# Substitutions at a nanobody interface with a heme-binding protein

The target is a heme-binding protein from Aeromonadaceae, possibly a single domain of it. The site combines helices, a short strand and adjoining loops, and presents hydrophobic side chains alongside charged ones.

Target sequence: MTVAAACQTTVELASQDGGQPVCLAAVDASGALIYLYRMDGAPERLIAIALGKAYTAARMGVPTAMFRQRLLKEQLSLADFLDDKFTSLPGGLPLFEGERLIGAVGVSGRTLEDDVVLCQRFAERIRTRE

Starting nanobody (VHH) sequence: EVQLVESGGGLVQPGGSLRLSCAASGFDFEDYNLSWVRQAPGKGLEWVAVIFAFVNYTDYVDSVKGRFTISRDNAKKSLYLQMNSLRAEDTAVYYCARGRNWLDTKSPSGLDVRGQGTLVTVSS

A model of the two together, with the target as the first chain:
């Protein structure tokens, strides 16, 4: 499924589940923007958060939730990584083709738990072929 | 060595309960989303339930919602499936599995199934 089609399917589910509107982002393996969608009613500030989650997942090659756990366990800060576009907020996931990183996705606008779940659904739809 | 060892199966009457366990070793258990899958006689693998590593989220196949509860204990490196109100169609070999990567939670082809499983038989 294309990124745009996967996003639309995810937005349809998010619009029907009774939760708050979200922003979704997809980036390539370098962290460059491929696609961004902000649902009607989602605050503008969610754009940078979704982008930061996707960017961080692409650059680090791991879910942002895992990156957050590493920062806590090793007593590191985001500033240690010398990239002020990083976030440790859960809700970013890398995309792989086999073992090769091909990009990442991010979701913002709900609880961190809900953001992770929606992000998982978005990533799964991208990997599904038509 | 990655190991996943299932136990707790047996013969039970319809309406009865069982609790399955999965003992894990050889990997960082707390970093993985974990699933139960099952294989009924003569059929393929069916995903049953998933529990996420980093957030408080579980999900179930529709046929078991409200009857089965997945849980984990990271300190004991153990995964559990509480099965209540068992039905004949729940008869299967049950396996625990981890995702082959962070995205593989529900697809049997993306789940790492290594154990012998534990047989659950629901019969009068």

All complex structures and effects on binding described here are computed rather than measured. Numbering runs sequentially along each chain and follows no antibody scheme. Each variant is compared with the parent sequence, meaning the best design up to that point. Substituted residues always belong to the binder.

## The interface periphery

Changing Glu30 to Asn, Asp31 to Tyr and Asn56 to Arg weakens predicted binding. In the parent sequence, Glu30 in CDR1 has no consistent partner, Asp31 grazes target Met66, and Asn56 in CDR2 just reaches target Glu113. The variant cannot be placed reliably on the target, and these marginal contacts do not explain why.

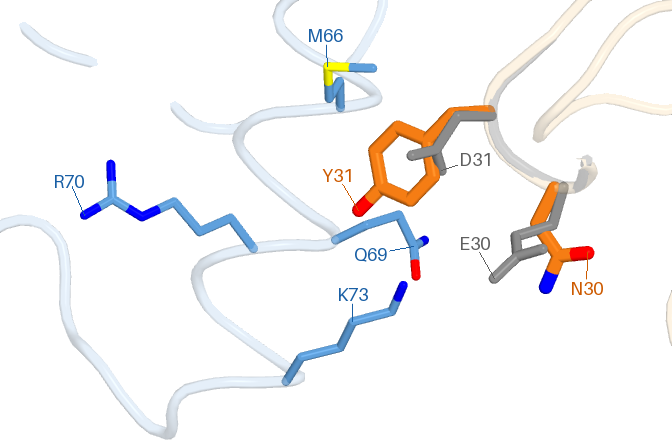
Asp31 to Tyr and Glu30 to Asn are overlaid on the parent pose, with old side chains in gray, new ones in orange and target Met66, Gln69, Arg70 and Lys73 in blue. The close-ups each come from a single predicted structure, whose polar contacts are dashed; a bond that most other predictions lack is treated as absent in the text.

A variant with Asn33 to Arg, Asn56 to Phe and Asp104 to Glu is a poorer predicted binder. Of the original residues, only Asn56 has even a light contact, with target Glu113. The new complex is too uncertain to reveal a cause.

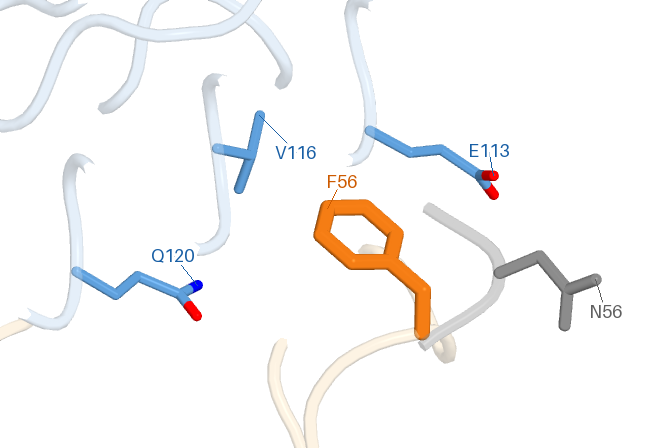
Asn56 to Phe is shown with target Glu113, Val116 and Gln120.

## CDR contacts with the helices and strand

With Asp31 to Trp, Phe54 to Tyr and Leu103 to Gln, the nanobody is predicted to bind better, and this variant becomes the parent sequence. Trp31 lies against target Met66 and Gln69, offering a much broader surface than aspartate. In CDR2, Tyr54 keeps target Ala65 and Met66 but exchanges Gln69 for Pro63 and Val116. In CDR3, Gln103 retains target Leu95 and Ala123, gives up Arg127 and forms a hydrogen bond to the Phe96 backbone, which a leucine side chain cannot do.

Elsewhere, the backbones of binder Asn56 and Trp102 gain hydrogen bonds to target Glu113 and Gln120, respectively. Binder Phe52 loses target Val116, and Trp102 loses target Val62. This comparison alone cannot assign the improvement to one substitution.

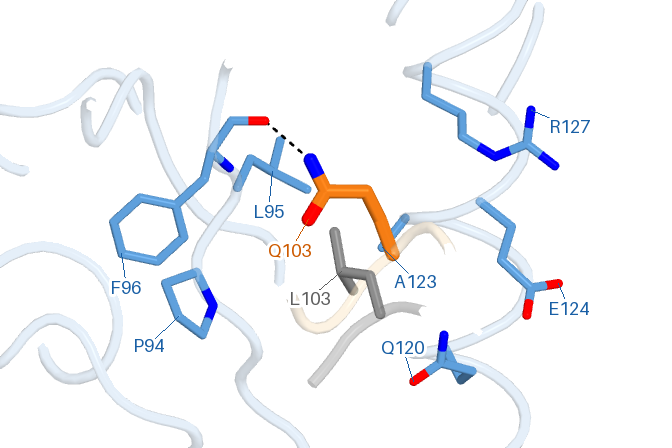
Leu103 to Gln is shown with target Leu95, Phe96, Ala123 and Arg127.

The combination of Tyr57 to His and Ser107 to Asp comes out ahead in the prediction, and both are carried forward. His57 rests on target Val117 as tyrosine does. Ser107 has no stable contact, whereas Asp107 brushes target Arg127. Charge attraction may contribute, but the contacts change too little to establish a reason.

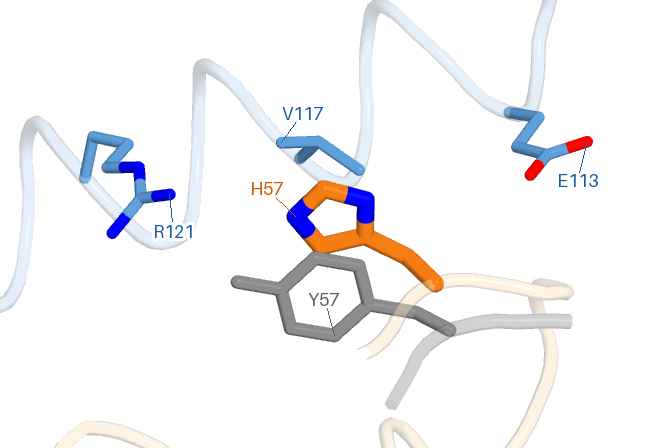
Tyr57 to His is shown with target Glu113, Val117 and Arg121.

## CDR3 along the target strand

Predicted binding is much weaker with Trp102 to Tyr and Asp107 to Glu. In the parent sequence, Trp102 spans target Pro63, Leu93, Pro94 and Phe96, while Asp107 only skims target Arg127. No dependable arrangement emerges for the variant. The smaller tyrosine ring may cover this hydrophobic patch poorly, although the two effects are not separated.

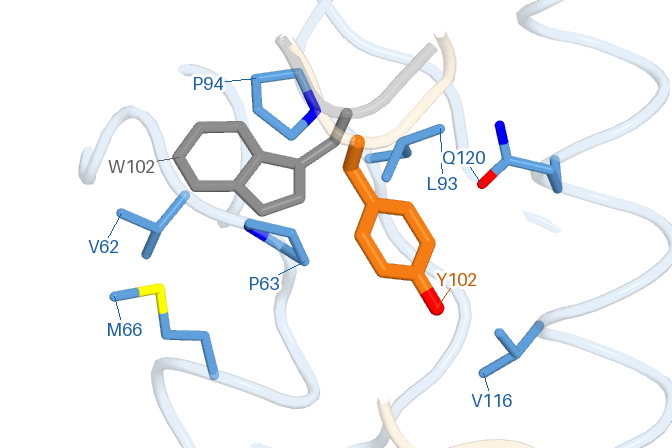
Trp102 to Tyr is overlaid on the parent pose beside target Pro63, Met66, Leu93 and Pro94.

Asp59 to Pro together with Gln103 to Asp gives a far poorer predicted binder, with no reliable placement. Proline removes the charge that pairs Asp59 with target Arg121 and also restricts the backbone. Aspartate at 103 would put a short, charged side chain where glutamine meets target Leu95, Ala123 and the Phe96 backbone. Either change could account for the loss.

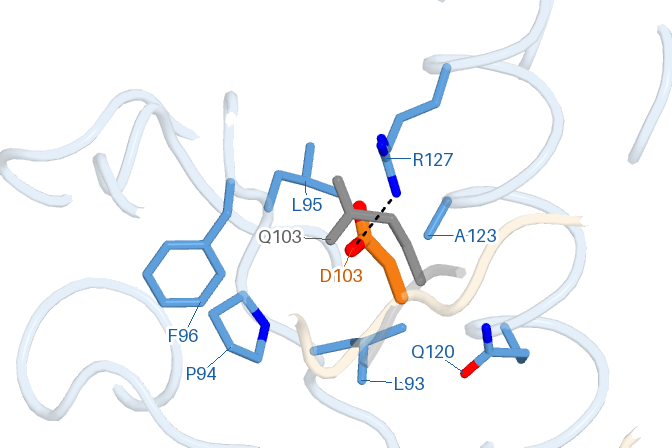
Gln103 to Asp is shown with target Leu95, Phe96 and Ala123.

Returning Gln103 to Leu on its own weakens predicted binding. Leucine contacts target Ala123 and Arg127, but loses Leu95 and the hydrogen bond to the Phe96 backbone. Other contacts shift too: binder Phe52 regains target Val116, Trp102 leaves target Leu93, and Asn56 loses its bond to target Glu113. The result suggests that a polar tip able to engage the strand backbone suits this position better than hydrophobic packing alone.

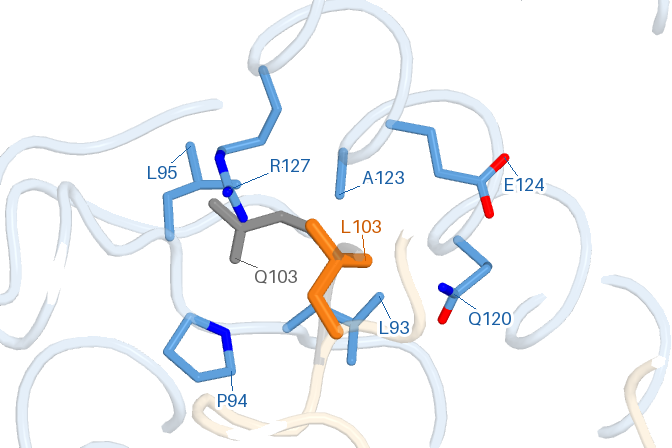
Gln103 to Leu is shown with target Leu95, Ala123 and Arg127.

## The helical surfaces and their neighbours

Val55 to Leu leaves predicted binding about the same, so the parent sequence keeps valine. Valine touches target Glu113 and Val116, and leucine only Val116. Binder Ala53 and Tyr54 gain target Met66 and Gln103 gains packing against target Phe96, while Asn56 loses its bond to target Glu113. These small shifts may offset one another.

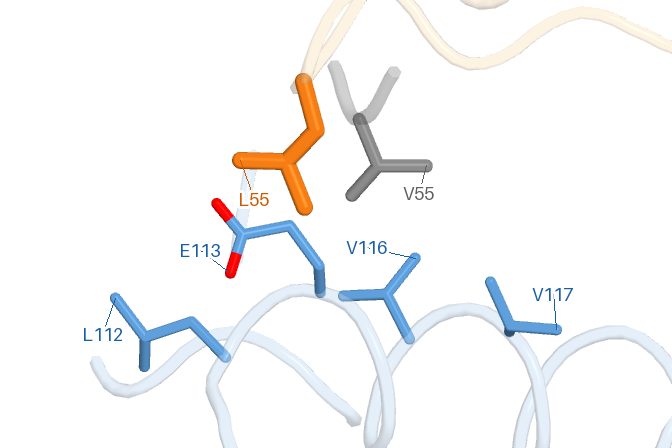
Val55 to Leu is shown with target Leu112, Glu113, Val116 and Val117.

The variant carrying Trp31 to Ile, Asn56 to Arg and Lys106 to Ile comes out far behind in the prediction. In the parent sequence, Trp31 covers target Met66 and Gln69, the Asn56 backbone bonds to target Glu113, and Lys106 lies near the like charge of target Arg121. Any relief of that repulsion is apparently outweighed, perhaps by loss of the indole or by the bulk of arginine. The modelled complex is too uncertain to decide.

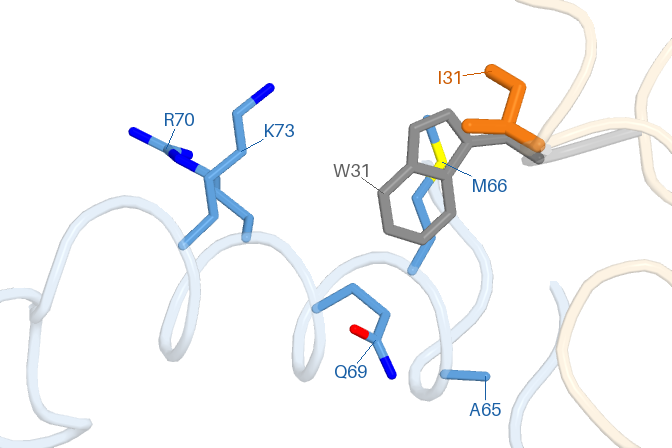
Trp31 to Ile is shown with target Ala65, Met66 and Gln69.

Pairing Tyr54 to Trp with Gln103 to Ser yields a poorer predicted binder. Despite its size, Trp54 keeps only target Ala65 and loses Pro63 and Val116. Ser103 preserves target Leu95 and the bond to the Phe96 backbone but no longer reaches Ala123. Binder Asn101 gains a hydrogen bond to the target Gly98 backbone as Asn56 loses its bond to target Glu113. Reduced packing at either substituted position is a plausible cause.

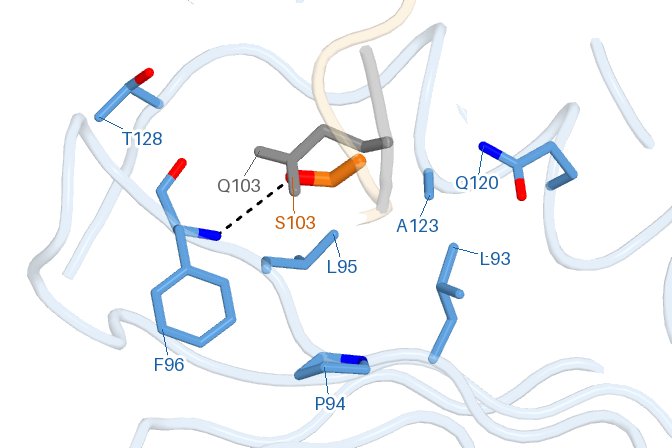
Gln103 to Ser is shown with target Leu95, Phe96 and Ala123.

With Trp31 to Leu, Asn56 to Arg and Asp59 to Tyr, the nanobody is predicted to bind far worse and has no trustworthy orientation. These substitutions remove the aromatic ring on target Met66 and Gln69, enlarge the residue beside target Glu113 and eliminate the acidic partner of target Arg121. Their individual costs are unresolved.

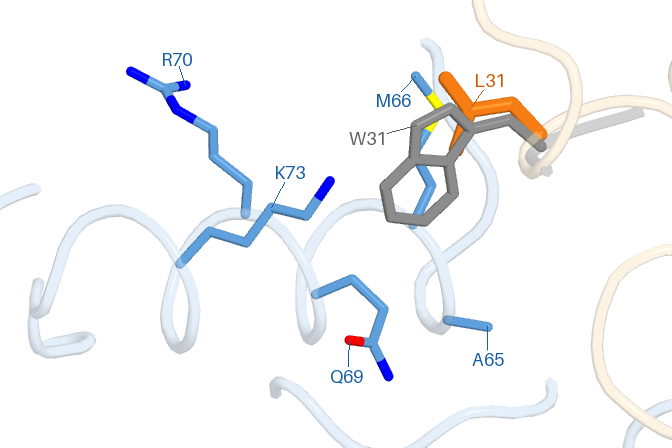
Trp31 to Leu is overlaid on the parent pose beside target Ala65, Met66 and Gln69.

## The hydrophobic patch and its polar surroundings

Trp102 to Gln alone makes predicted binding much weaker. The variant cannot be positioned with confidence, so its contacts are unknown. Glutamine still has the backbone that could bond to target Gln120, which suggests that the loss comes from removing the broad indole surface from target Pro63, Leu93, Pro94 and Phe96.

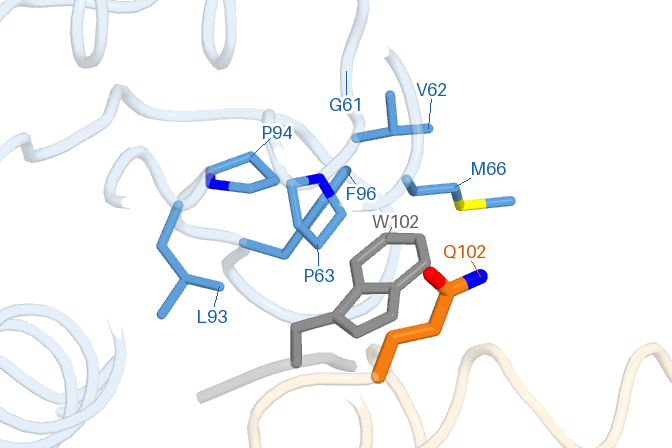
Trp102 to Gln is overlaid on the parent pose beside target Pro63, Leu93, Pro94 and Phe96.

The single substitution Asp59 to Ser comes out far behind in the prediction. Aspartate forms a salt bridge with target Arg121, whereas the shorter, neutral serine finds no lasting partner. A new contact between binder Val55 and target Val117 does not compensate. The charge pair therefore appears to be a major support of the interface.

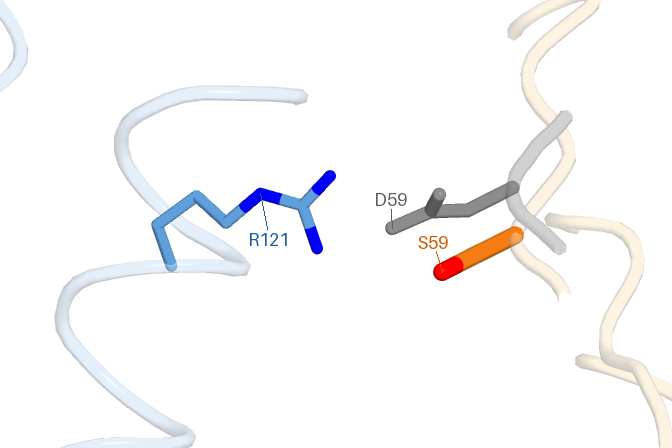
Asp59 to Ser is shown with target Arg121.

Changing Tyr54 to Phe, the starting residue, makes predicted binding much stronger, and the substitution is carried forward. Tyrosine contacts target Pro63, Ala65 and Val116, while phenylalanine settles against Ala65, Met66 and Gln69. Binder Phe52 regains target Val116, Asn101 bonds to the target Gly98 backbone, and the Gln103 backbone bonds to target Gln120, although Asn56 loses its bond to target Glu113.

A compact ring without a hydroxyl may fit this helix better and let the other loops seat more closely. The earlier variant that introduces Tyr54 thus probably owes its advantage to its other substitutions.

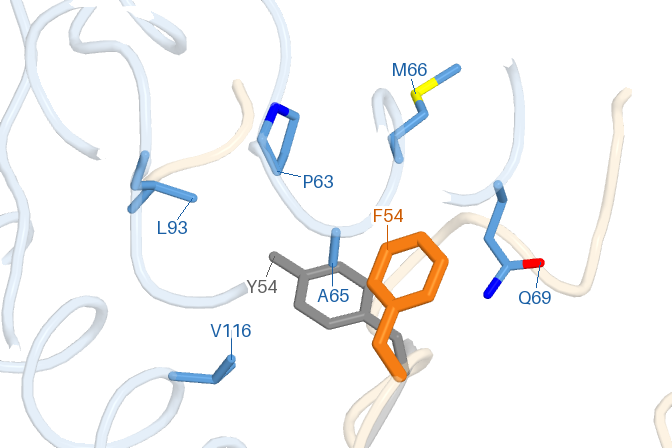
Tyr54 to Phe is shown with target Pro63, Ala65, Met66, Gln69 and Val116.

A variant combining Trp31 to Phe and Gln103 to Tyr is predicted to bind worse. Phe31 keeps target Met66 but loses Gln69. Tyr103 preserves the glutamine contacts and adds packing against target Ala123 and a hydrogen bond to Arg127. However, binder Asn101 loses both target Phe96 and the bond to the Gly98 backbone. The richer contacts at 103 may be outweighed by these losses.

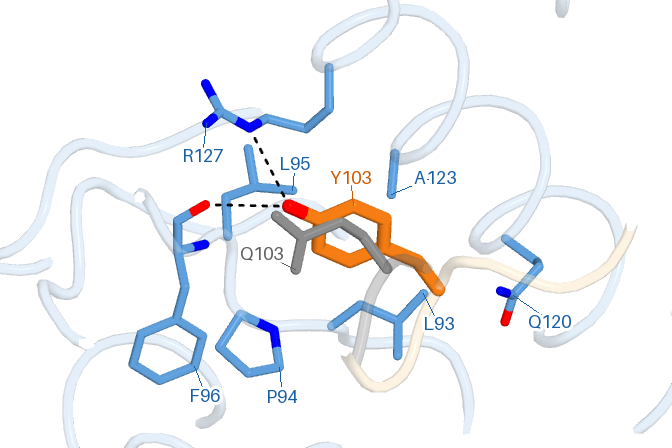
Gln103 to Tyr is shown with target Leu95, Phe96, Ala123 and Arg127.

Asn56 to His with Trp102 to Val produces a far poorer predicted binder. Position 56 only grazes target Glu113 in either form. Val102 retains target Leu93 and Pro94 but loses Pro63, Met66, Phe96 and the hydrogen bond to Gln120, and binder Asn101 loses its bond to target Gly98. The contacts point to valine as the likelier cause, in keeping with the other replacements of Trp102.

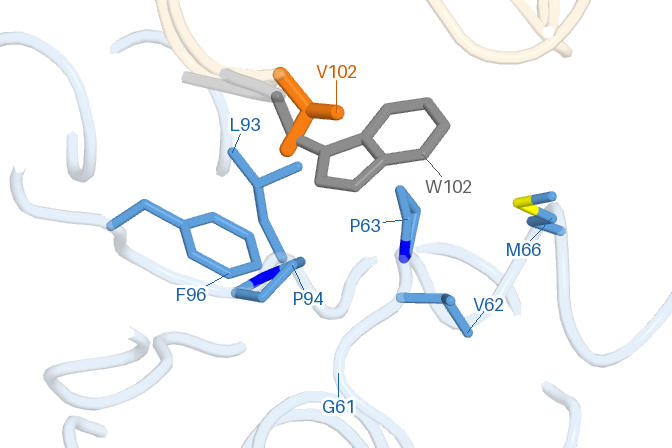
Trp102 to Val is shown with target Pro63, Met66, Leu93, Pro94 and Phe96.

## The whole interface

The best design in the series is the Tyr54 to Phe variant, which is predicted to bind far better than the starting nanobody and has a confidently modelled interface. Its net substitutions are Asp31 to Trp, Tyr57 to His, Leu103 to Gln and Ser107 to Asp.

Final nanobody sequence: EVQLVESGGGLVQPGGSLRLSCAASGFDFEWYNLSWVRQAPGKGLEWVAVIFAFVNHTDYVDSVKGRFTISRDNAKKSLYLQMNSLRAEDTAVYYCARGRNWQDTKDPSGLDVRGQGTLVTVSS

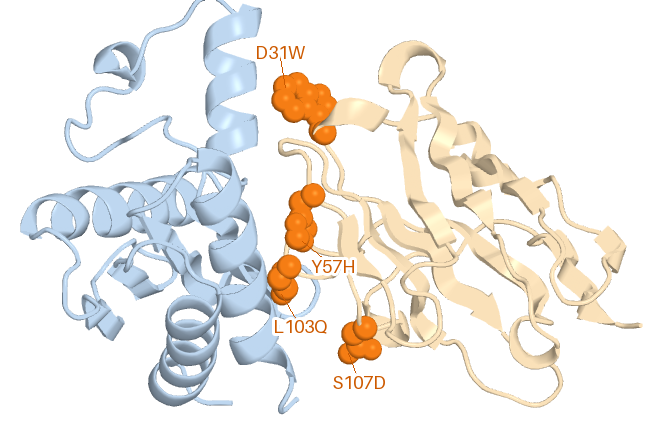
The final complex is shown with the target in pale blue, the binder in pale orange and the side chains that differ from the start as orange spheres.

The predictions favor four binder features, each supported by a single substitution. Position 102 calls for the large indole of tryptophan across target Pro63, Met66, Leu93, Pro94 and Phe96. Position 59 favors an aspartate paired with target Arg121. Position 54 favors phenylalanine against target Ala65, Met66 and Gln69. At 103, glutamine combines packing against target Leu95 with a hydrogen bond to the Phe96 backbone.

Binder Trp31 on target Met66 and Gln69 is supported only by combined substitutions, as are Asp107 and His57, which in the final model touches target Val117 and bonds to Arg121. Binder Phe52 and Val55 supply hydrophobic cover around target Val116, with leucine about equally acceptable at 55.

The predictions argue against shrinking Trp102, removing the charge at 59, adding a hydroxyl to Phe54 or restoring leucine at 103. Smaller replacements for Trp31, tryptophan at 54 and bulkier residues at 56 also warrant caution, although none is tested alone.